# Mutating a minibinder against Tistrella ureidoglycolate hydrolase

The target is ureidoglycolate hydrolase from Tistrella.

Target sequence: MQAYPRTILRPRRLTRAAFAPFGEVLDAADPGRAPIAINGGTTLRYDQLARVETDDEGYGAISLFQAHEAVSLPLVIEVMERHPLGSQAFMPLTRCRFVIVVAPAASRQPDPATMQAFVTDGRQGVSYRRGTWHLPLTVLDMAHLLVVDRKGPGCNLNEHVFAPGTGPLLLPHEG

Starting binder: MSKRYRVRLGDREIELTELEYAVYKVLKANYGGYDREAFEDFFYAALEEIAKWDPESAARRRR

Predicted complex (target, then binder):
Amino acid sequence: MQAYPRTILRPRRLTRAAFAPFGEVLDAADPGRAPIAINGGTTLRYDQLARVETDDEGYGAISLFQAHEAVSLPLVIEVMERHPLGSQAFMPLTRCRFVIVVAPAASRQPDPATMQAFVTDGRQGVSYRRGTWHLPLTVLDMAHLLVVDRKGPGCNLNEHVFAPGTGPLLLPHEG
Amino acid sequence: MSKRYRVRLGDREIELTELEYAVYKVLKANYGGYDREAFEDFFYAALEEIAKWDPESAARRRR
């Protein structure tokens, strides 16, 4: 019997620096640049935390996701996905910790040796850069999220389904 | 207060921490009914990984 590759991931706290190869972090507490005072000083603009990416025939669209089932860790990852035609941003509208598992866009399948896992602090959002392999939205708290992603013609979803018994184990973050 | 959990792995019985047992349950649900040896190999690898950062589990595995 052949042993399958065994990937074990422990989520670490999401930071802008650690996530940079995969996308941007939407976080007013660590925005990467000083905010801009606008509207006569009554508003701080945290400008351009992420760029919305599309292909030539696509456009950015805004949706709401209602995550109505929270999960517990540990879990075994059964599927990862990517959006080859555009970026995908998730911003919690209510307090929502969610887990992030990513792999670089470079390969046709998510390479276990390159996977990284993060957990958000409840206020952070992310934007996955075009083509980044990622775990579908997996929340630790039920929430509503604002989602910005690409719409348009063409197939904007690639999936990698792990064979039974081969998916990465995602351990809890002890907190 | 930590609970203690005993499970059978092959011909052995092993005592697990609550964290280790949570991992055991999810792995058993995914692997254990199909390929027992692959499940056991993966579970021991998970125990080894957990011991690197969980003090309670590390103490348990040193014995």
């Amino acid at each position: 019997m052949q042993a399958y590759p065994r990937t074990i991931l422990r989520p670490r706290r999401l930071t802008r620096a650690a996530f940079a190869p995969f996308g941007e972090v939407l976080d007013a507490a660590d925005p990467g640049r000083a905010p801009i005072a606008i509207n006569g000083g009554t508003t701080l603009r945290y400008d351009q935390l992420a760029r919305v990416e599309t292909d030539d025939e696509g456009y950015g669209a805004i949706s709401l996701f209602q995550a109505h089932e929270a999960v517990s860790l540990p879990l075994v990852i059964e599927v990862m996905e990517r959006h080859p035609l555009g970026s995908q941003a998730f911003m919690p509208l209510t307090r929502c910790r969610f887990v992030i598992v990513v792999a670089p866009a470079a390969s046709r399948q998510p390479d276990p040796a390159t996977m990284q896992a993060f957990v958000t602090d409840g206020r952070q959002g992310v934007s996955y850069r075009r083509g980044t392999w990622h775990l579908p939205l997996t929340v630790l708290d039920m929430a509503h999220l604002l989602v910005v992603d690409r719409k348009g013609p063409g197939c904007n979803l690639n999936e990698h389904v792990f064979a039974p018994g081969t998916g990465p184990l995602l351990l809890p973050h002890e907190g | 207060m930590s609970k203690r959990y005993r499970v059978r792995l092959g011909d052995r019985e092993i005592e697990l921490t609550e964290l280790e047992y949570a991992v055991y349950k999810v792995l058993k649900a995914n692997y254990g009914g199909y390929d027992r040896e692959a499940f056991e190999d993966f579970f021991y690898a998970a125990l080894e990984e957990i011991a690197k950062w969980d003090p309670e589990s590390a103490a348990r595995r040193r014995r």

All structures and outcomes are computed, with a score for the predicted interface standing in for laboratory measurements.

## Round 1: A22I and E49T

Problem: The binder's Ala22 rests on target Pro74, and its Glu49 on target Ile8. What happens with isoleucine and threonine in their places?

Solution: The variant is far inferior by the score to the starting design, which remains the running best. No reliable binding arrangement is predicted. Both new side chains branch near the backbone and may strain their helices, but their effects cannot be separated.

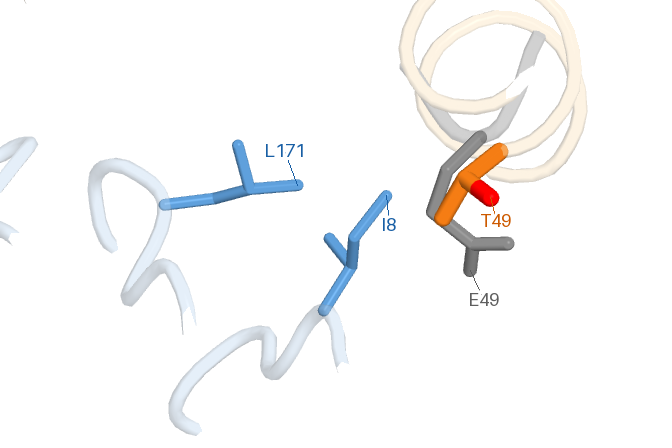
E49T near target Ile8 and Leu171, with the old side chain gray, the new one orange and target residues blue. The close-ups each come from a single predicted structure, whose polar contacts are dashed; only those that persist from model to model count as bonds in the text.

## Round 2: A22M and L27V

Problem: Binder Ala22 touches target Pro74, and binder Leu27 touches target Leu169. How does lengthening the first and shortening the second fare?

Solution: The score is essentially unchanged, and neither mutation is kept. Met22 and Val27 retain the same partners, suggesting some tolerance for other nonpolar shapes.

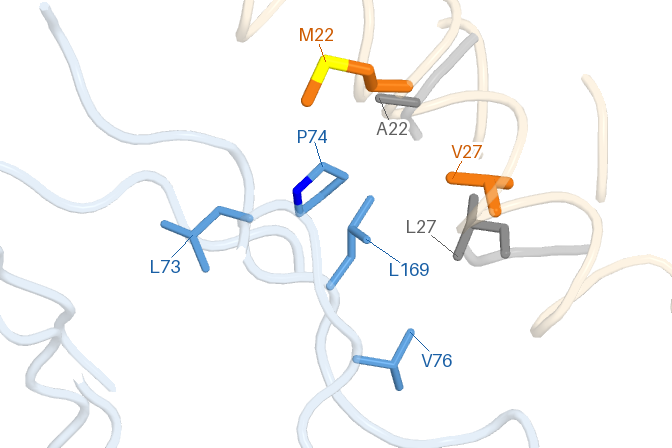
A22M and L27V with target Pro74, Val76 and Leu169.

## Round 3: L19G and N30Y

Problem: The binder's Leu19 lies against target Pro172, and its loop residue Asn30 against target Val76. What do glycine and tyrosine do here?

Solution: This pair is inferior by the score, and its placement is uncertain. Glycine removes a packing side chain and tyrosine adds bulk to the loop, so either could be responsible.

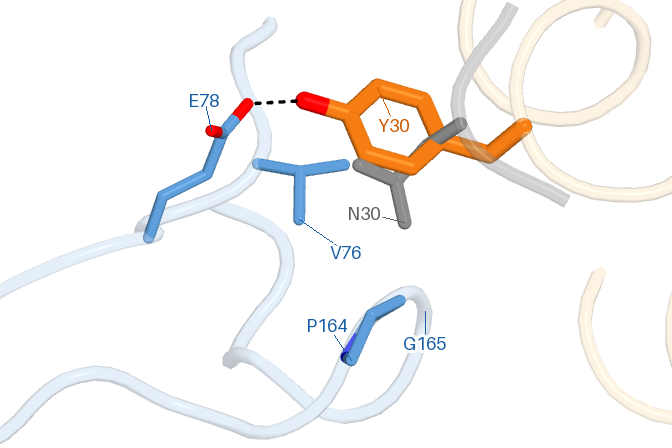
N30Y beside target Val76 and Glu78.

## Round 4: D41M

Problem: Binder Asp41 hydrogen-bonds through its backbone to target Arg6. Does switching to methionine matter?

Solution: Methionine proves inferior by the score, with no dependable contacts to explain why. Losing a negative charge near the arginine is one possibility.

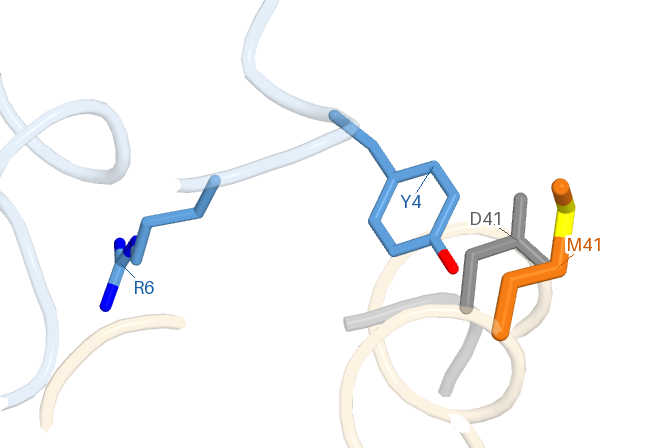
D41M near target Tyr4 and Arg6.

## Round 5: L27R

Problem: Leu27, on the binder's first helix, meets target Leu169. How does arginine compare?

Solution: By the score it is far inferior, and the binder finds no clear position. Positive charge probably suits this nonpolar patch poorly.

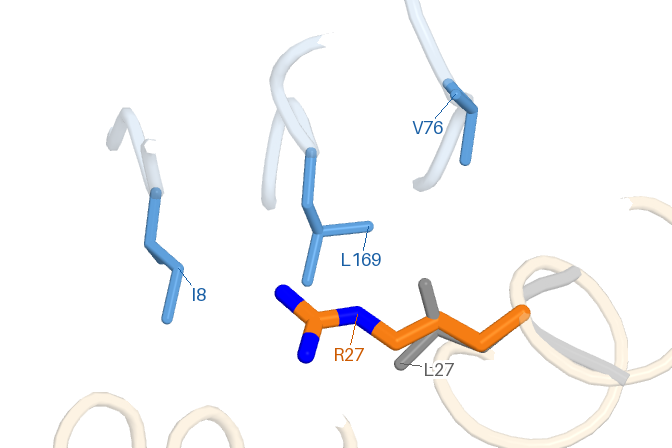
L27R overlaid on the earlier design's pose, near target Ile8, Val76 and Leu169.

## Round 6: V23D

Problem: Binder Val23 nestles against target Pro74 and Leu169. What follows if it becomes aspartate?

Solution: The result is far inferior by the score, with no trustworthy model of the complex. Burying a carboxylate between nonpolar residues would likely strip away its water without supplying a polar partner.

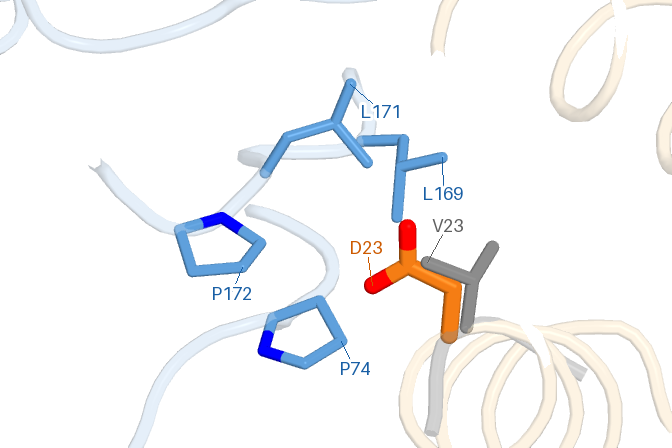
V23D overlaid on the earlier design's pose, near target Pro74 and Leu169.

## Round 7: N30L

Problem: Binder Asn30 touches target Val76. How does leucine, similar in size but nonpolar, perform?

Solution: Leucine comes out far inferior by the score, and its contacts cannot be assigned. This loop position may need polarity despite its greasy neighbour.

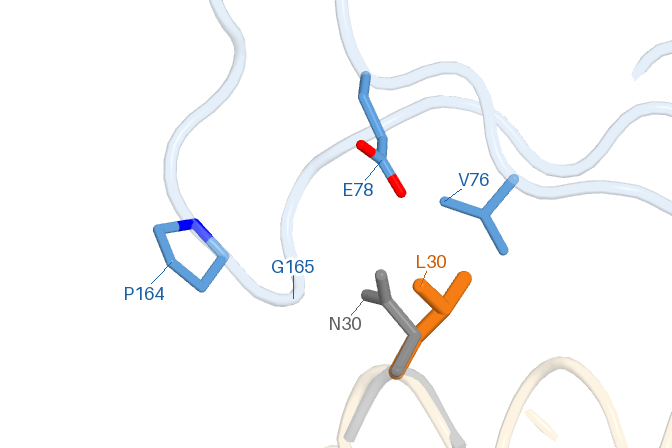
N30L overlaid on the earlier design's pose, near target Val76 and Gly165.

## Round 8: A46T

Problem: Ala46, on the binder's second helix, only grazes target Ile8 and Leu169. What does the larger threonine bring?

Solution: It gives a design that is inferior by the score and cannot be placed reliably. A branched, polar side chain may fit this spot less comfortably than a methyl group.

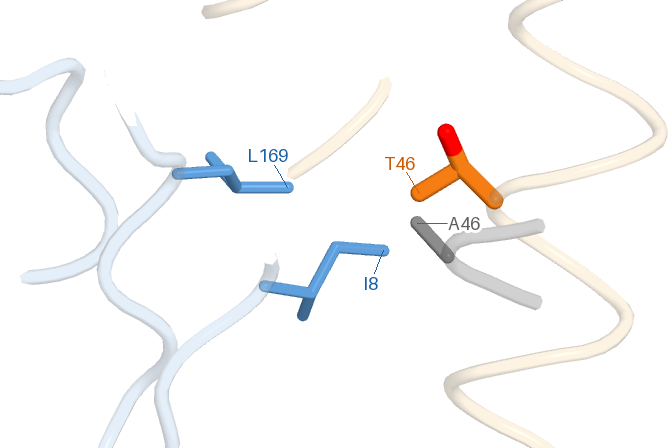
A46T beside target Ile8 and Leu169.

## Round 9: A22M and Y31L

Problem: Binder Ala22 contacts target Pro74, while binder Tyr31 leans on target Gly165 and hydrogen-bonds to the target's Gly167 backbone. How do methionine and leucine compare?

Solution: Together they are inferior by the score, leaving the binding geometry unresolved. Since A22M is tolerated alongside L27V, suspicion falls on Y31L, which removes the aromatic ring and hydroxyl, though it is not tested alone.

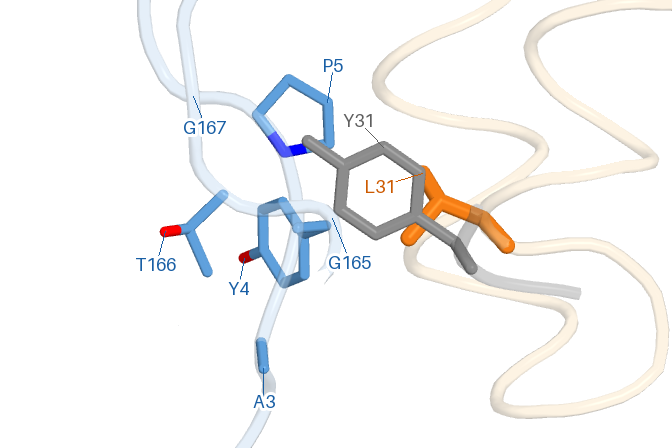
Y31L near target Gly165 and Gly167.

## Round 10: F42E

Problem: Binder Phe42 lies against target Arg6, Ile8 and Leu169. What is the effect of glutamate?

Solution: The mutation is inferior by the score, and no convincing complex emerges. Any attraction to Arg6 may be outweighed by the cost of partly burying a charge.

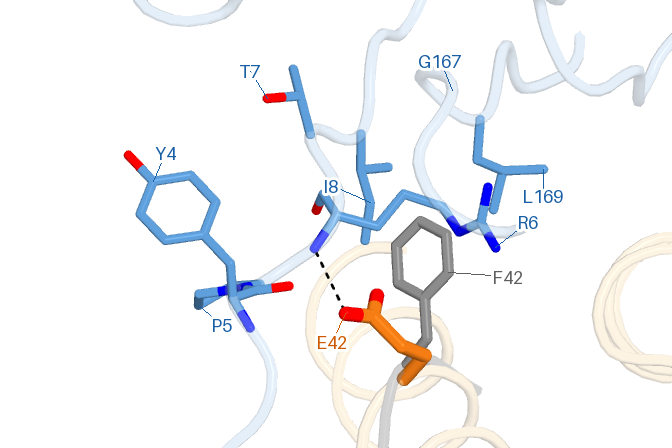
F42E among target Arg6, Ile8 and Leu169.

## Round 11: N30E

Problem: What if binder Asn30, next to target Val76, becomes glutamate?

Solution: The two designs are about level by the score, so the start remains the running best. Glu30 still touches Val76 but sits near the like charge of target Glu78. Its tolerance fits a preference for a strongly polar residue here.

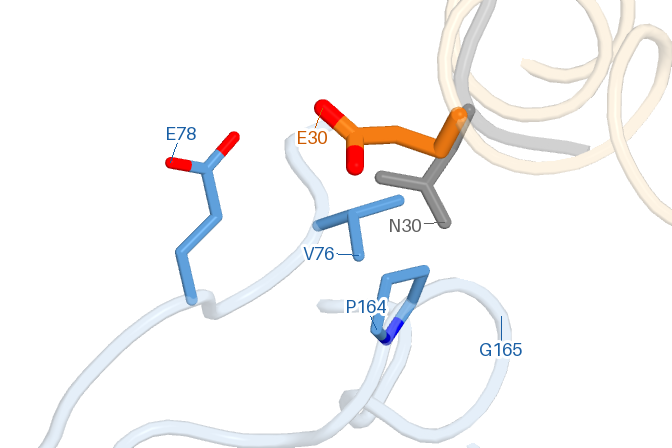
N30E beside target Val76 and Glu78.

## Round 12: V26M

Problem: Binder Val26 sits against target Pro74, Leu75 and Val76. How does a longer nonpolar chain fare?

Solution: Methionine is inferior by the score, and the binder's position becomes doubtful. Compact valine may simply match the available space more closely.

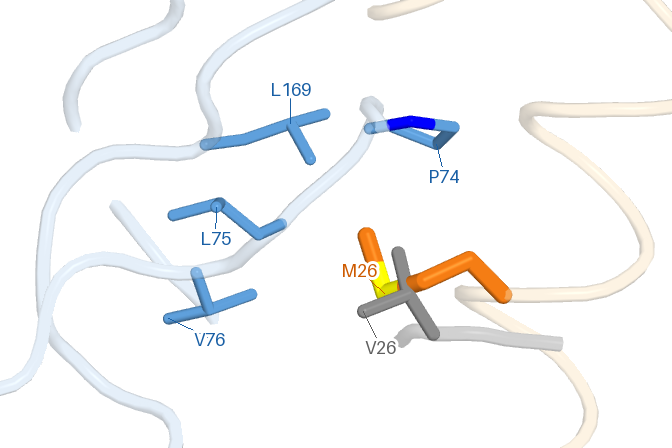
V26M against target Pro74, Leu75 and Val76.

## Round 13: W53M

Problem: Binder Trp53 contacts target Arg10 and Leu171. What happens when methionine replaces it?

Solution: The variant is superior by the score and becomes the running best. Met53 keeps both partners and adds target Pro172, perhaps because a flexible chain settles in more easily than rigid rings. Elsewhere, the binder's Ala38 backbone gains a hydrogen bond to target Arg6, while its Tyr31 loses the one to target Gly167.

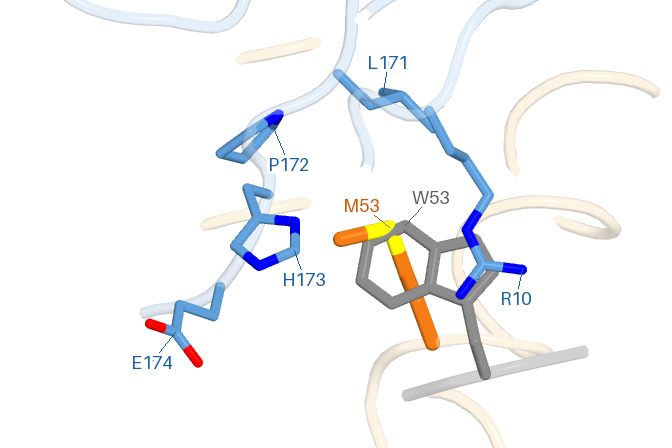
W53M with target Arg10, Leu171 and Pro172.

## Round 14: A38Q and A45F

Problem: The backbone of binder Ala38 now bonds to target Arg6, and binder Ala45 brushes target Ile8. What does enlarging both do?

Solution: By the score, the pair is far inferior to the running best. The binder shifts: Gln38 meets target Tyr4, Phe45 makes only glancing contact, and binder Val26 and Asn30 lose links to target Val76 and Gly165, respectively. The added bulk may displace the helices, though neither mutation can be singled out.

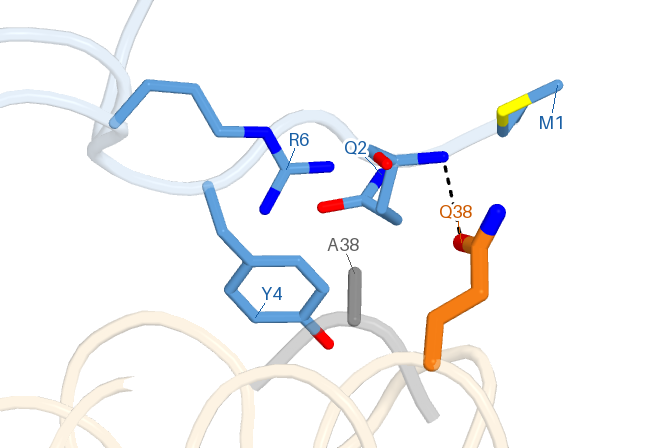
A38Q near target Tyr4 and Arg6.

## Round 15: F42Q

Problem: Binder Phe42 still covers target Arg6, Ile8 and Leu169. How does glutamine do there?

Solution: Glutamine is superior by the score and joins W53M in the running best. The binder repositions, and Gln42 touches target Ala3 and hydrogen-bonds to target Arg6 and the backbones of Tyr4 and Gly165. Binder Asn30 also bonds to Arg6, while binder Leu27 moves onto it from target Leu169. A neutral amide both donates and accepts hydrogen bonds, which may explain the contrast with glutamate.

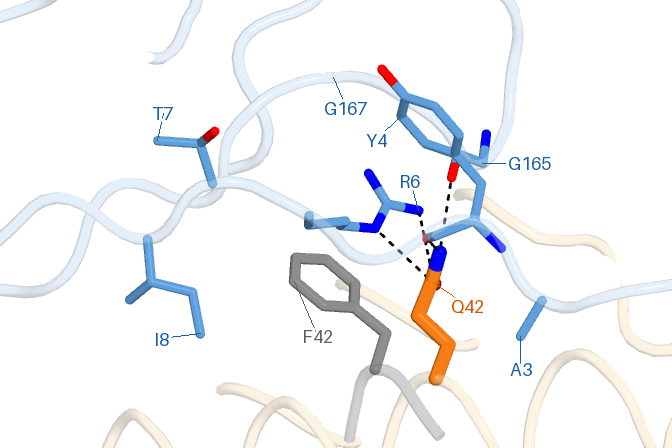
F42Q among target Tyr4, Arg6 and Gly165.

## Round 16: Y31F and E48K

Problem: Binder Tyr31 now only skims target Arg6 and Gly165, and binder Glu48 has no consistent target partner. What comes of removing the hydroxyl and reversing the charge?

Solution: The combination is superior by the score, and both mutations enter the running best. Phe31 remains marginal and Lys48 has no steady contact, so neither directly explains the gain. Farther away, binder Ile50 regains target Leu171 and binder Asp54 settles against target Arg10, hinting at an indirect effect.

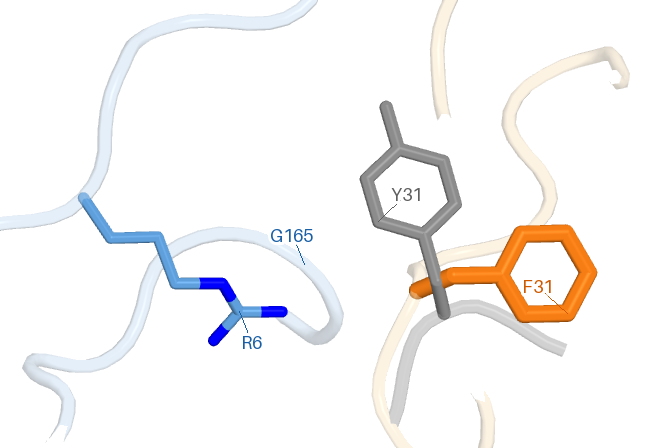
Y31F near target Arg6 and Gly165.

## Round 17: L27D and Y34V

Problem: Binder Leu27 now rests on target Arg6, and binder Tyr34 on target Ala3 and Gly165. How do aspartate and valine fare?

Solution: They are far inferior by the score and are dropped. In the shifted complex, Asp27 hydrogen-bonds to target Tyr4, Val34 has no lasting contact, and binder Asn30 loses its bonds to Arg6. Either mutation could be unsettling this polar network.

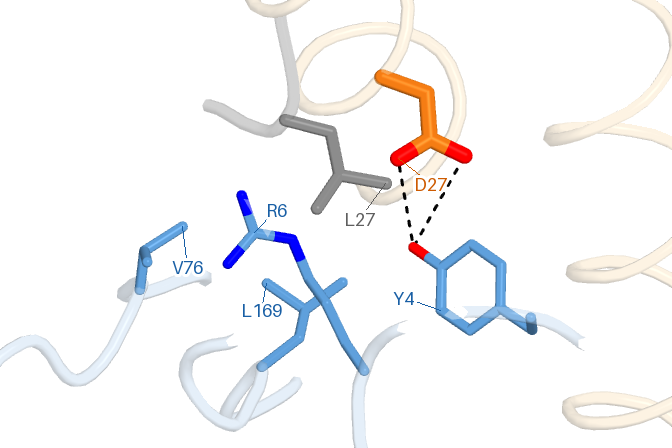
L27D near target Tyr4 and Arg6.

## The design with Y31F, F42Q, E48K and W53M

The overall best comes from round 16 and is far superior to the start by the score, with a confidently predicted interface.

Final binder: MSKRYRVRLGDREIELTELEYAVYKVLKANFGGYDREAFEDQFYAALKEIAKMDPESAARRRR

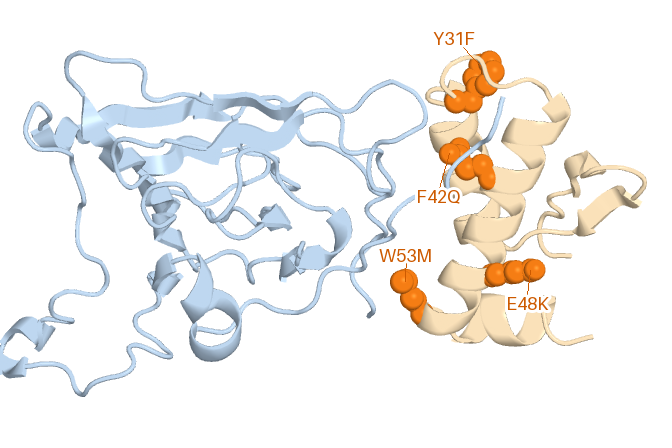
The final complex, with the target pale blue, the binder pale orange and the side chains changed by Y31F, F42Q, E48K and W53M as orange spheres.

## What this target wants from a binder

The predictions favor a nonpolar face on the first helix, with binder Leu19 on target Pro172 and binder Ala22, Val23 and Val26 over the target's Pro74, Val76 and Leu169 patch. They also favor neutral amides at binder positions 30 and 42, bonding to target Arg6 and nearby backbone, flanked by binder Leu27 and Tyr34. Near the end of the second helix, binder Glu49, Ile50 and a flexible Met53 cover target Ile8, Leu171 and Arg10, while binder Asp54 forms a salt bridge with that arginine.

On the binder, the predictions disfavor aspartate at 23, arginine at 27, glutamate at 42, leucine at 30, methionine at 26 or 41, and threonine at 46. Together these suggest keeping charge off packed surfaces, preserving polarity around target Arg6, and leaving small residues small at 26 and 46.